Reading a minibinder's interface with an ESAT-6-like protein

The target is an ESAT-6-like protein, one of a family of small, mostly helical bacterial proteins. Its binding site runs along its helices and takes in some loop residues, mixing nonpolar side chains with polar and charged ones.

Target sequence: MSDGQFTVTAQEMMDFAGKIETAIGQIEQERSALQTTVDNITGGWKGQAADAYKSLQTQVNEDVKKLKESLTAIKHAIELTTKHYASAEEEQKSLFGPQG

The starting binder has 71 residues, forming two helices joined by a loop.

Starting sequence: MKLKETFENLKSTMEAAAELNFEFVRKLSDGDDDDEEEIEKLEALVEELENEIIAPASHIEKLVEMDEEAS

Co-folded model of the target and the binder:
């Protein structure tokens, strides 16, 4: 009989934080691909139509920035929560530097 | 790459990121843990993700509509 165990271990929490970091990178890759596509569409255009595309893309960039910041906040909260579950004596800050 | 395809990729990627976080919070909630207050804080952050996906999806949709009309 095992008492006081969490369903999610400290390792699983850190693995999840790593997955969030990966997701942030993937979102940026797709945002960049969208930006490139919009640049290609508007590269030969001048006037209000091209400006409308660029304005909407700017809004998308700002929205994605907020999403990435929220994902980062969740990742950071998970890392802080993991400290409460993991023994401090086992870690000397190595958990703050997840591998890339 | 077509604008519609790029839109679908970005949208799908953002949705996958949100689902990843909902799944994790669901895992925490399934454990009969004493950290309910901490789980509640994480749930609020994850709920914000869902709201933050609506705006970019809407703006990208407008980009696709403009591109289809410009074709």
């Amino acid at each position: 009989m095992s008492d006081g165990q969490f369903t999610v271990t400290a390792q699983e929490m850190m693995d999840f934080a790593g997955k969030i970091e990966t997701a942030i990178g993937q979102i940026e890759q797709e945002r960049s691909a969208l930006q490139t596509t919009v640049d290609n569409i508007t590269g030969g255009w001048k006037g209000q139509a091209a400006d409308a595309y660029k304005s909407l893309q700017t809004q998308v960039n700002e929205d994605v920035k907020k999403l990435k910041e929220s994902l980062t906040a969740i990742k950071h909260a998970i890392e802080l929560t993991t400290k409460h579950y993991a023994s401090a004596e086992e870690e000397q800050k190595s958990l703050f530097g997840p591998q890339g | 790459m077509k604008l519609k395809e790029t839109f679908e990729n970005l949208k799908s990627t953002m949705e996958a990121a949100a689902e990843l976080n909902f799944e994790f919070v669901r895992k925490l909630s399934d454990g009969d843990d004493d950290d309910e207050e901490e789980i509640e804080k994480l749930e609020a952050l994850v709920e914000e993700l869902e709201n933050e996906i609506i705006a970019p999806a809407s703006h990208i949709e407008k980009l696709v509509e403009m591109d289809e009309e410009a074709s």

Nothing here is measured in a lab: every structure and every effect comes from computer prediction. Each step makes one or more swaps in the binder and is compared with the reference, the best design up to that point.

If we introduce M14P+H59W, the prediction is much looser binding. In the starting design, binder Met14 lies against target Ile27 and Leu67, while binder His59 hydrogen-bonds to target Gln59 and Asp63. The variant cannot be placed reliably, so its contacts are unknown. Proline may disrupt the first helix, and tryptophan may spoil the hydrogen bonds, but we cannot separate the two effects. Both swaps are dropped.

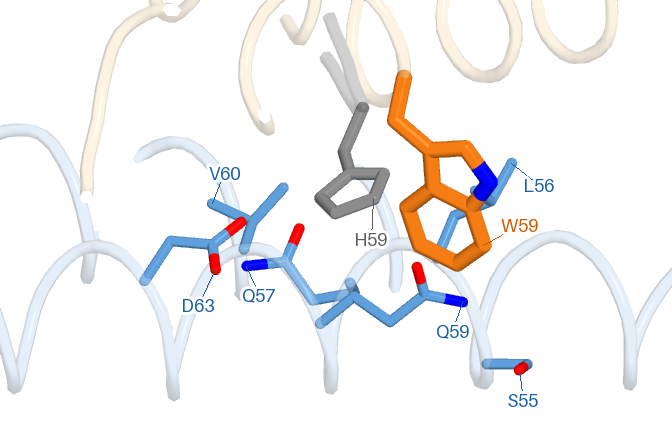
H59W overlaid on the earlier pose near target Leu56, Gln59 and Asp63, with the old side chain gray, the new one orange and target residues blue. Only one of the repeated predictions is pictured each time, with dashes for its possible hydrogen bonds; some don't hold up in repeat predictions, and the text doesn't count them.

The predicted affinity class for K27R is compromised. Binder Lys27, in the first helix, only grazes target Thr7, Val8 and Glu12. Arginine keeps the positive charge, yet the complex becomes uncertain. The contacts do not explain why, and lysine stays.

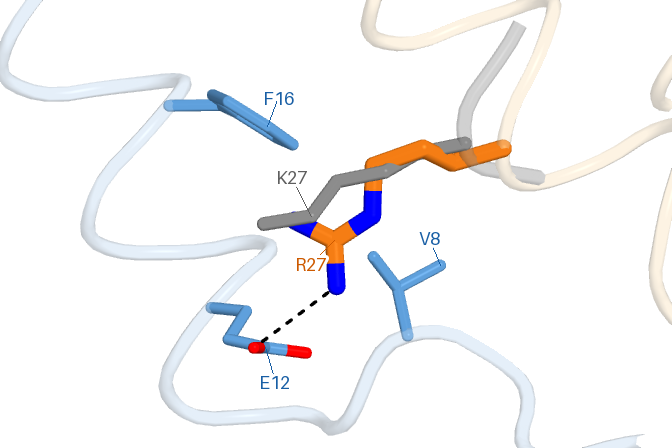
K27R beside target Val8, Glu12 and Phe16.

Modelled binding with F24I worsens. Binder Phe24, also in the first helix, sits among target Val8, Met13, Phe16 and Ile78. With isoleucine there is no dependable arrangement to inspect. It is nonpolar too, but probably too small to span this patch as a flat aromatic ring does. We keep phenylalanine.

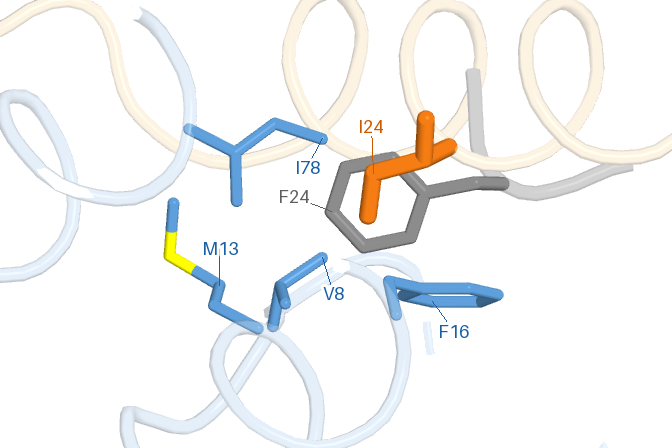
F24I among target Val8, Met13, Phe16 and Ile78.

The affinity predicted for D67I exceeds that of the reference. Late in the second helix, binder Asp67 rests against target Tyr53 and hydrogen-bonds to it through the backbone. Ile67 instead meets target Val38, Thr42 and Trp45. Replacing a charge with hydrocarbon in this largely nonpolar corner seems to outweigh the lost link to Tyr53. This becomes the reference.

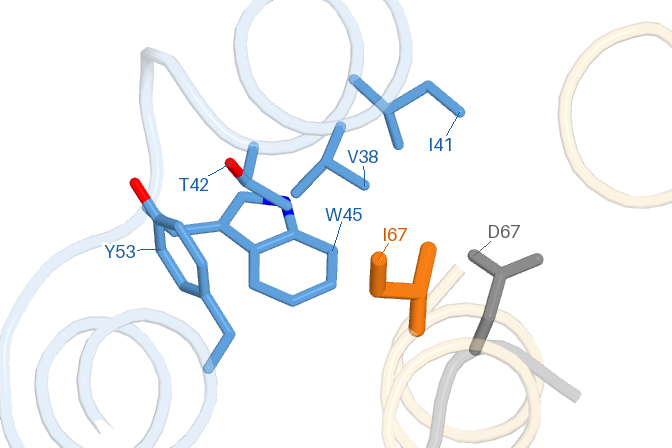
D67I with target Val38, Ile41, Thr42, Trp45 and Tyr53.

If we introduce E52H+P56T, we can expect tighter binding. Binder Glu52 gives up a hydrogen bond to target Ser70, and His52 lies along target Lys66 and Leu67. Binder Thr56 touches target Asp63, just as Pro56 does. Removing a proline may steady the second helix, and the histidine ring may offer a better packing surface, but neither swap is tested alone. Both carry forward.

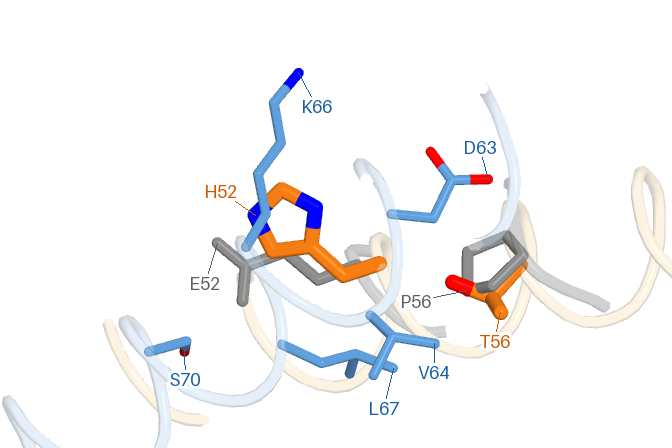
E52H+P56T near target Asp63, Lys66, Leu67 and Ser70.

The predicted affinity class for L45E+H59Y is severely compromised. In the reference's second helix, Leu45 covers target Ala73 and Ile74, and His59 hydrogen-bonds to target Asp63. No trustworthy complex emerges for the variant. Glutamate would put a charge against nonpolar surface, and tyrosine may be too long to preserve the hydrogen bond. Either could be responsible, and neither is kept.

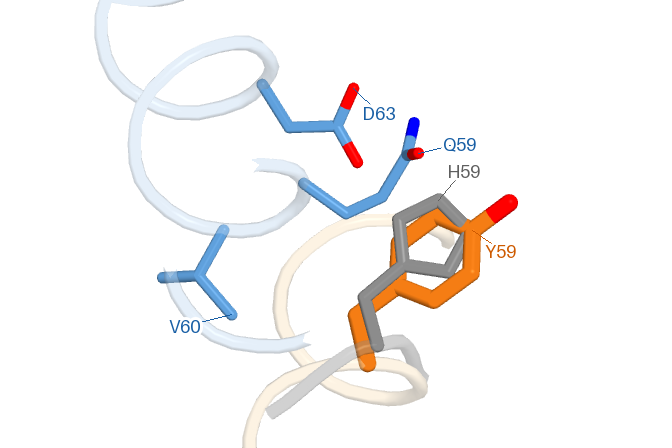
H59Y beside target Gln59, Val60 and Asp63.

Computed binding with T6Q+F24G worsens. In the binder's first helix, Gln6 keeps the contact Thr6 has with target Leu34 and adds hydrogen bonds to target Thr37 and the Ala33 backbone. Binder Gly24, however, leaves the old phenylalanine's patch almost bare, only brushing target Phe16. Given the F24I result, the missing ring is the likelier cause. The reference stands.

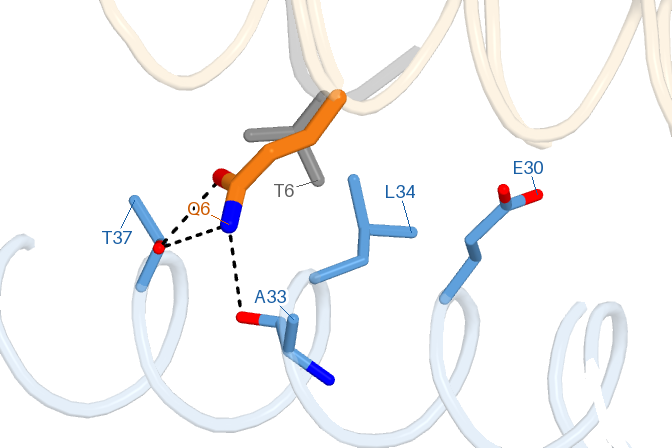
T6Q near target Ala33, Leu34 and Thr37.

The affinity predicted for F24K+E48K trails that of the reference by a wide margin. Binder Glu48, in the second helix, has only a glancing contact with target Ser70, whereas Phe24 is well engaged. The variant's position is unresolved. A charged lysine probably suits the patch around target Met13 and Phe16 poorly, though the charge reversal at binder position 48 could contribute. Both are discarded.

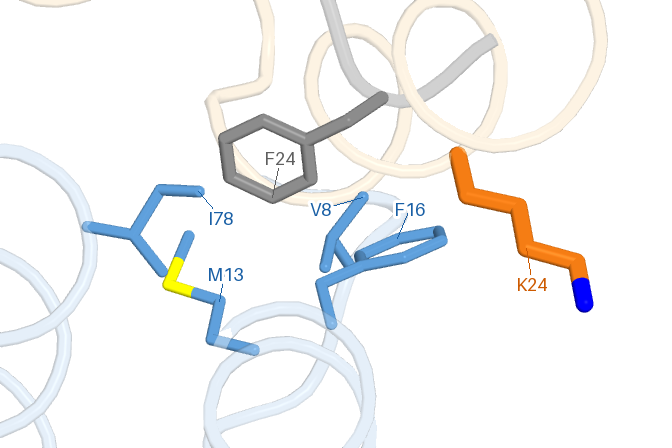
F24K overlaid on the earlier pose among target Val8, Met13, Phe16 and Ile78.

If we introduce M1L, the forecast is essentially steady binding. Binder Met1, at the chain's tip, hardly reaches target Thr37, and leucine makes no lasting contact. So peripheral a residue appears to contribute little, and we retain methionine.

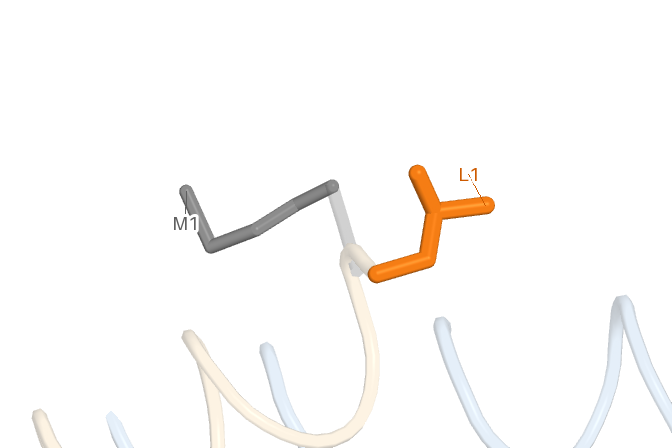
M1L with the earlier binder overlaid and no target residue near enough to draw.

The predicted affinity class for I67M is severely compromised. Binder Met67 keeps isoleucine's contacts with target Val38, Ile41, Thr42 and Trp45, and even adds Tyr53. The contacts alone do not account for the drop. Perhaps this corner prefers a compact, branched side chain to a long, flexible one. Ile67 stays, a reminder that touching more residues need not mean fitting better.

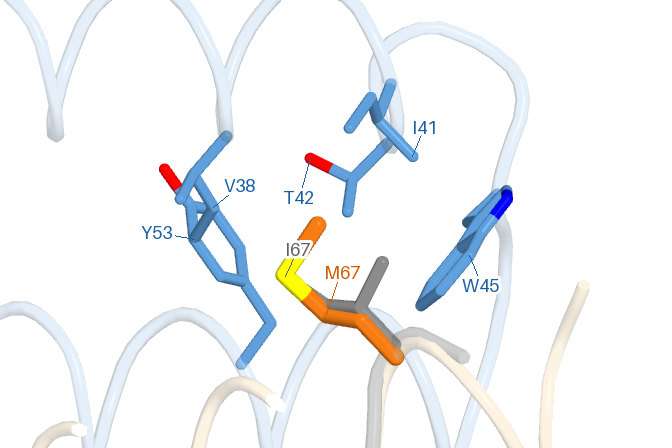
I67M with target Val38, Ile41, Thr42, Trp45 and Tyr53.

Modelled binding with D33P roughly holds. Asp33, in the binder's loop, leans on target Phe6, while proline has no consistent partner. A hydrogen bond from binder Glu38 to target Thr81 also disappears. These contacts seem dispensable, but with no gain the reference is unchanged.

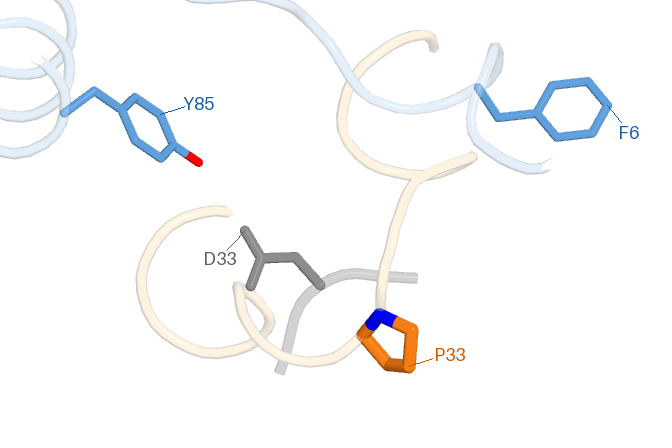
D33P near target Phe6 and Tyr85.

The affinity predicted for L10W+A17Q trails that of the reference. In the first helix, binder Trp10 keeps leucine's contact with target Glu30 and extends to target Leu67. Binder Gln17 meets target Ala23, losing alanine's contact with Leu71. Nearby, binder Thr13 parts from target Gln26 and Ile27, suggesting that one or both larger side chains crowd the interface. Neither is adopted.

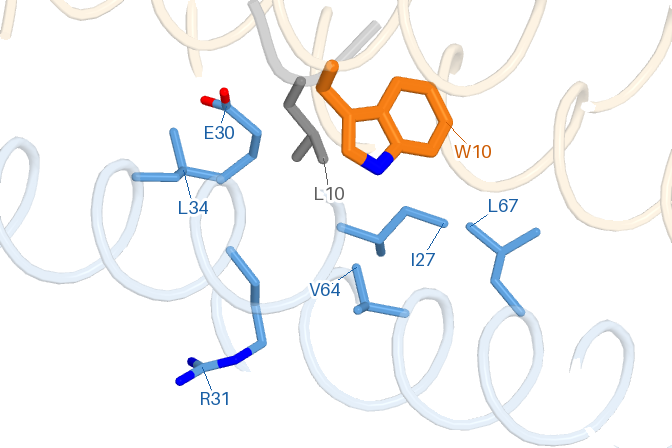
L10W with target Ile27, Glu30, Arg31, Leu34 and Leu67.

If we introduce N9V+A17G, we can expect looser binding. Binder Asn9 skims target Glu30, while valine finds no stable partner. Binder Gly17 loses alanine's contact with target Leu71 and only grazes Phe16. The binder also shifts, taking its Leu3 away from target Thr37 and Ile41. Glycine may both leave a gap and weaken the helix, although valine's share is unknown. We drop the pair.

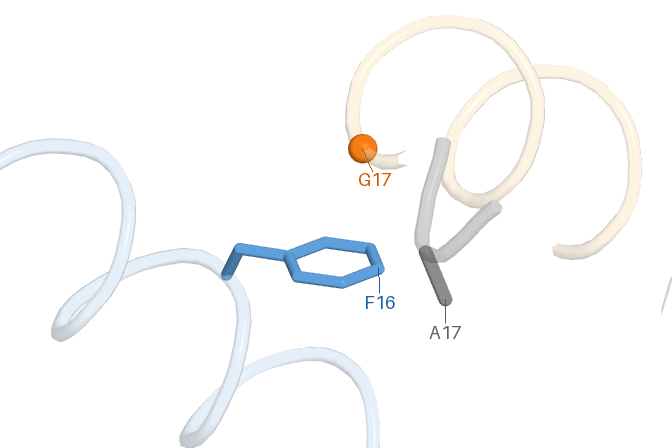
A17G near target Phe16, with the earlier binder overlaid.

The predicted affinity class for L10N is severely compromised. Binder Leu10 lies against target Glu30, but Asn10 ends up by target Ala23, hydrogen-bonded to Gln26. The binder moves, and its Leu3 and Thr6 lose their contacts with target Thr37, Ile41 and Leu34. A nonpolar side chain here may help keep the first helix in register, a role the new hydrogen bond does not seem to fill. The swap is rejected.

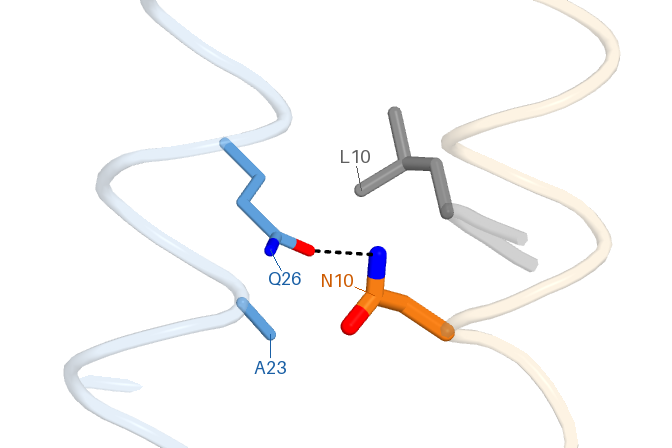
L10N beside target Ala23 and Gln26, with the earlier binder overlaid.

Computed binding with L10I improves. Binder Ile10 retains target Glu30 and adds Arg31, while binder Leu63 regains contact with target Val38. Glutamate and arginine have hydrocarbon stems beneath their charged tips, and these can support nonpolar packing. Since isoleucine and leucine are the same size, shape is the likely advantage. This is the new reference.

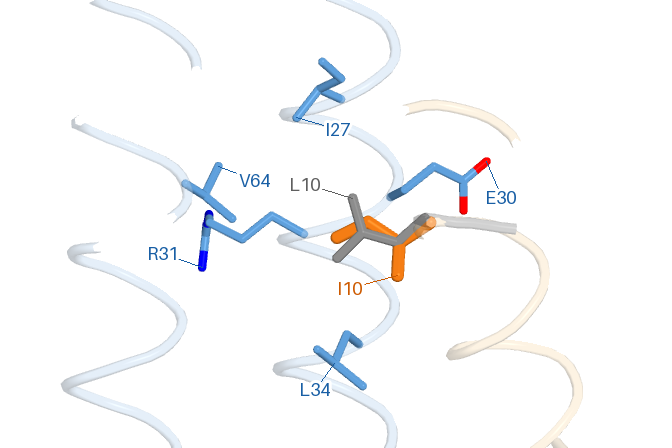
L10I with target Ile27, Glu30, Arg31 and Leu34.

The affinity predicted for N9K+A17T exceeds that of the reference. Binder Lys9 rests along target Glu30, which asparagine scarcely reaches, and their opposite charges may help. Binder Thr17 keeps alanine's contact with target Leu71 and adds Ala23, plausibly filling space that glycine leaves open and glutamine overfills. Binder Thr13 also gains a hydrogen bond to target Glu30. The credit cannot be divided, and both swaps carry forward.

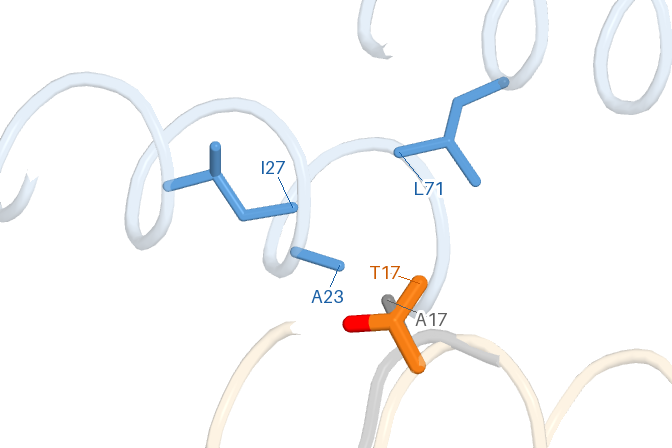
A17T among target Ala23, Ile27 and Leu71.

If we introduce A70H, the prediction is roughly steady binding. Near the binder's end, Ala70 touches target Trp45, and histidine keeps that contact while adding target Ala49. This edge seems to have room for a larger side chain without rewarding it, so alanine remains.

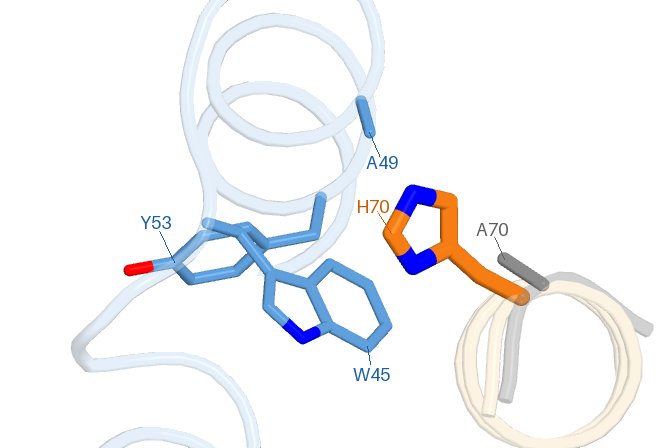
A70H near target Trp45, Ala49 and Tyr53.

The predicted affinity class for I10L+F24I is severely compromised. Binder Leu10 keeps target Glu30 but trades Arg31 for Ile27. Binder Ile24 reaches target Phe16 and Ile78 but loses Val8 and Met13, supporting the idea that it cannot span the patch. Each of these residues fares worse in an earlier single-swap comparison, so both probably contribute. Neither is kept.

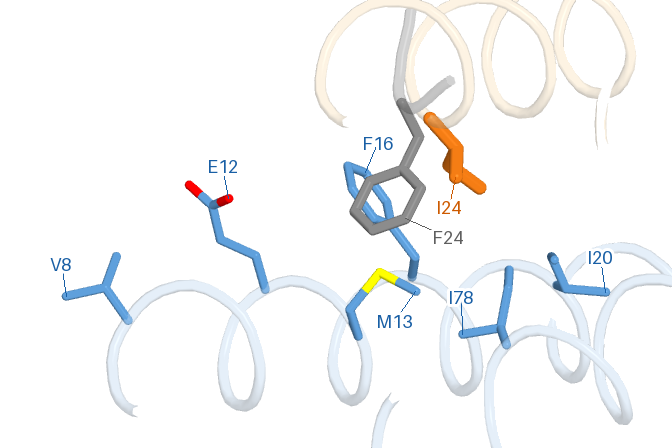
F24I with target Val8, Met13, Phe16 and Ile78.

The best design overall therefore carries N9K+L10I+A17T+E52H+P56T+D67I. It is predicted to bind far better than the starting design, and its interface is modelled with confidence.

Final sequence: MKLKETFEKIKSTMEATAELNFEFVRKLSDGDDDDEEEIEKLEALVEELENHIIATASHIEKLVEMIEEAS

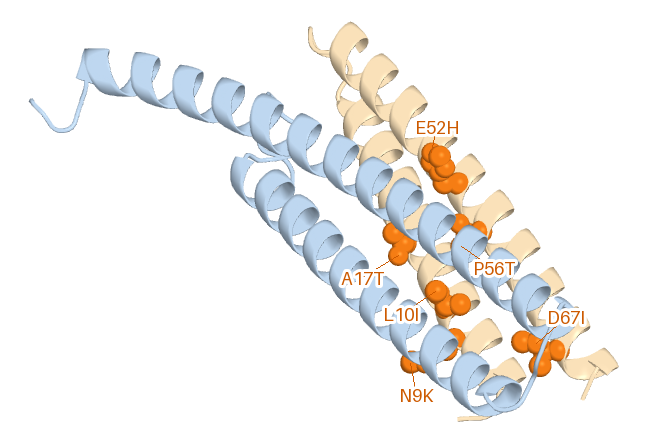
The whole final complex, with the target pale blue, the binder pale orange and side chains that differ from the start shown as orange spheres.

Against this target, the predictions favor two helices presenting well-fitted nonpolar side chains. The clearest preferences are for phenylalanine at binder position 24, covering target Val8, Met13, Phe16 and Ile78, and isoleucine at positions 10 and 67, the former against target Glu30 and Arg31 and the latter against Val38, Ile41, Thr42 and Trp45. Binder Met14, Leu45, Leu49, Ile53, Ile60 and Leu63 supply much of the packing between them, though none is tested alone.

The favored polar residues include binder Lys27, which forms a salt bridge with target Glu12 in the final model, and His59, which hydrogen-bonds to target Asp63. Binder Lys9 with Thr17, and His52 with Thr56, are supported only as pairs. The tested swaps at binder positions 1, 33 and 70 make little difference.

The predictions argue against a smaller or charged residue at binder position 24, asparagine at 10, arginine at 27, and aspartate or methionine at 67. With less certainty, since the evidence comes from paired swaps, they discourage proline or glycine within the helices, extra bulk at 10, 17 or 59, and a charge at 45.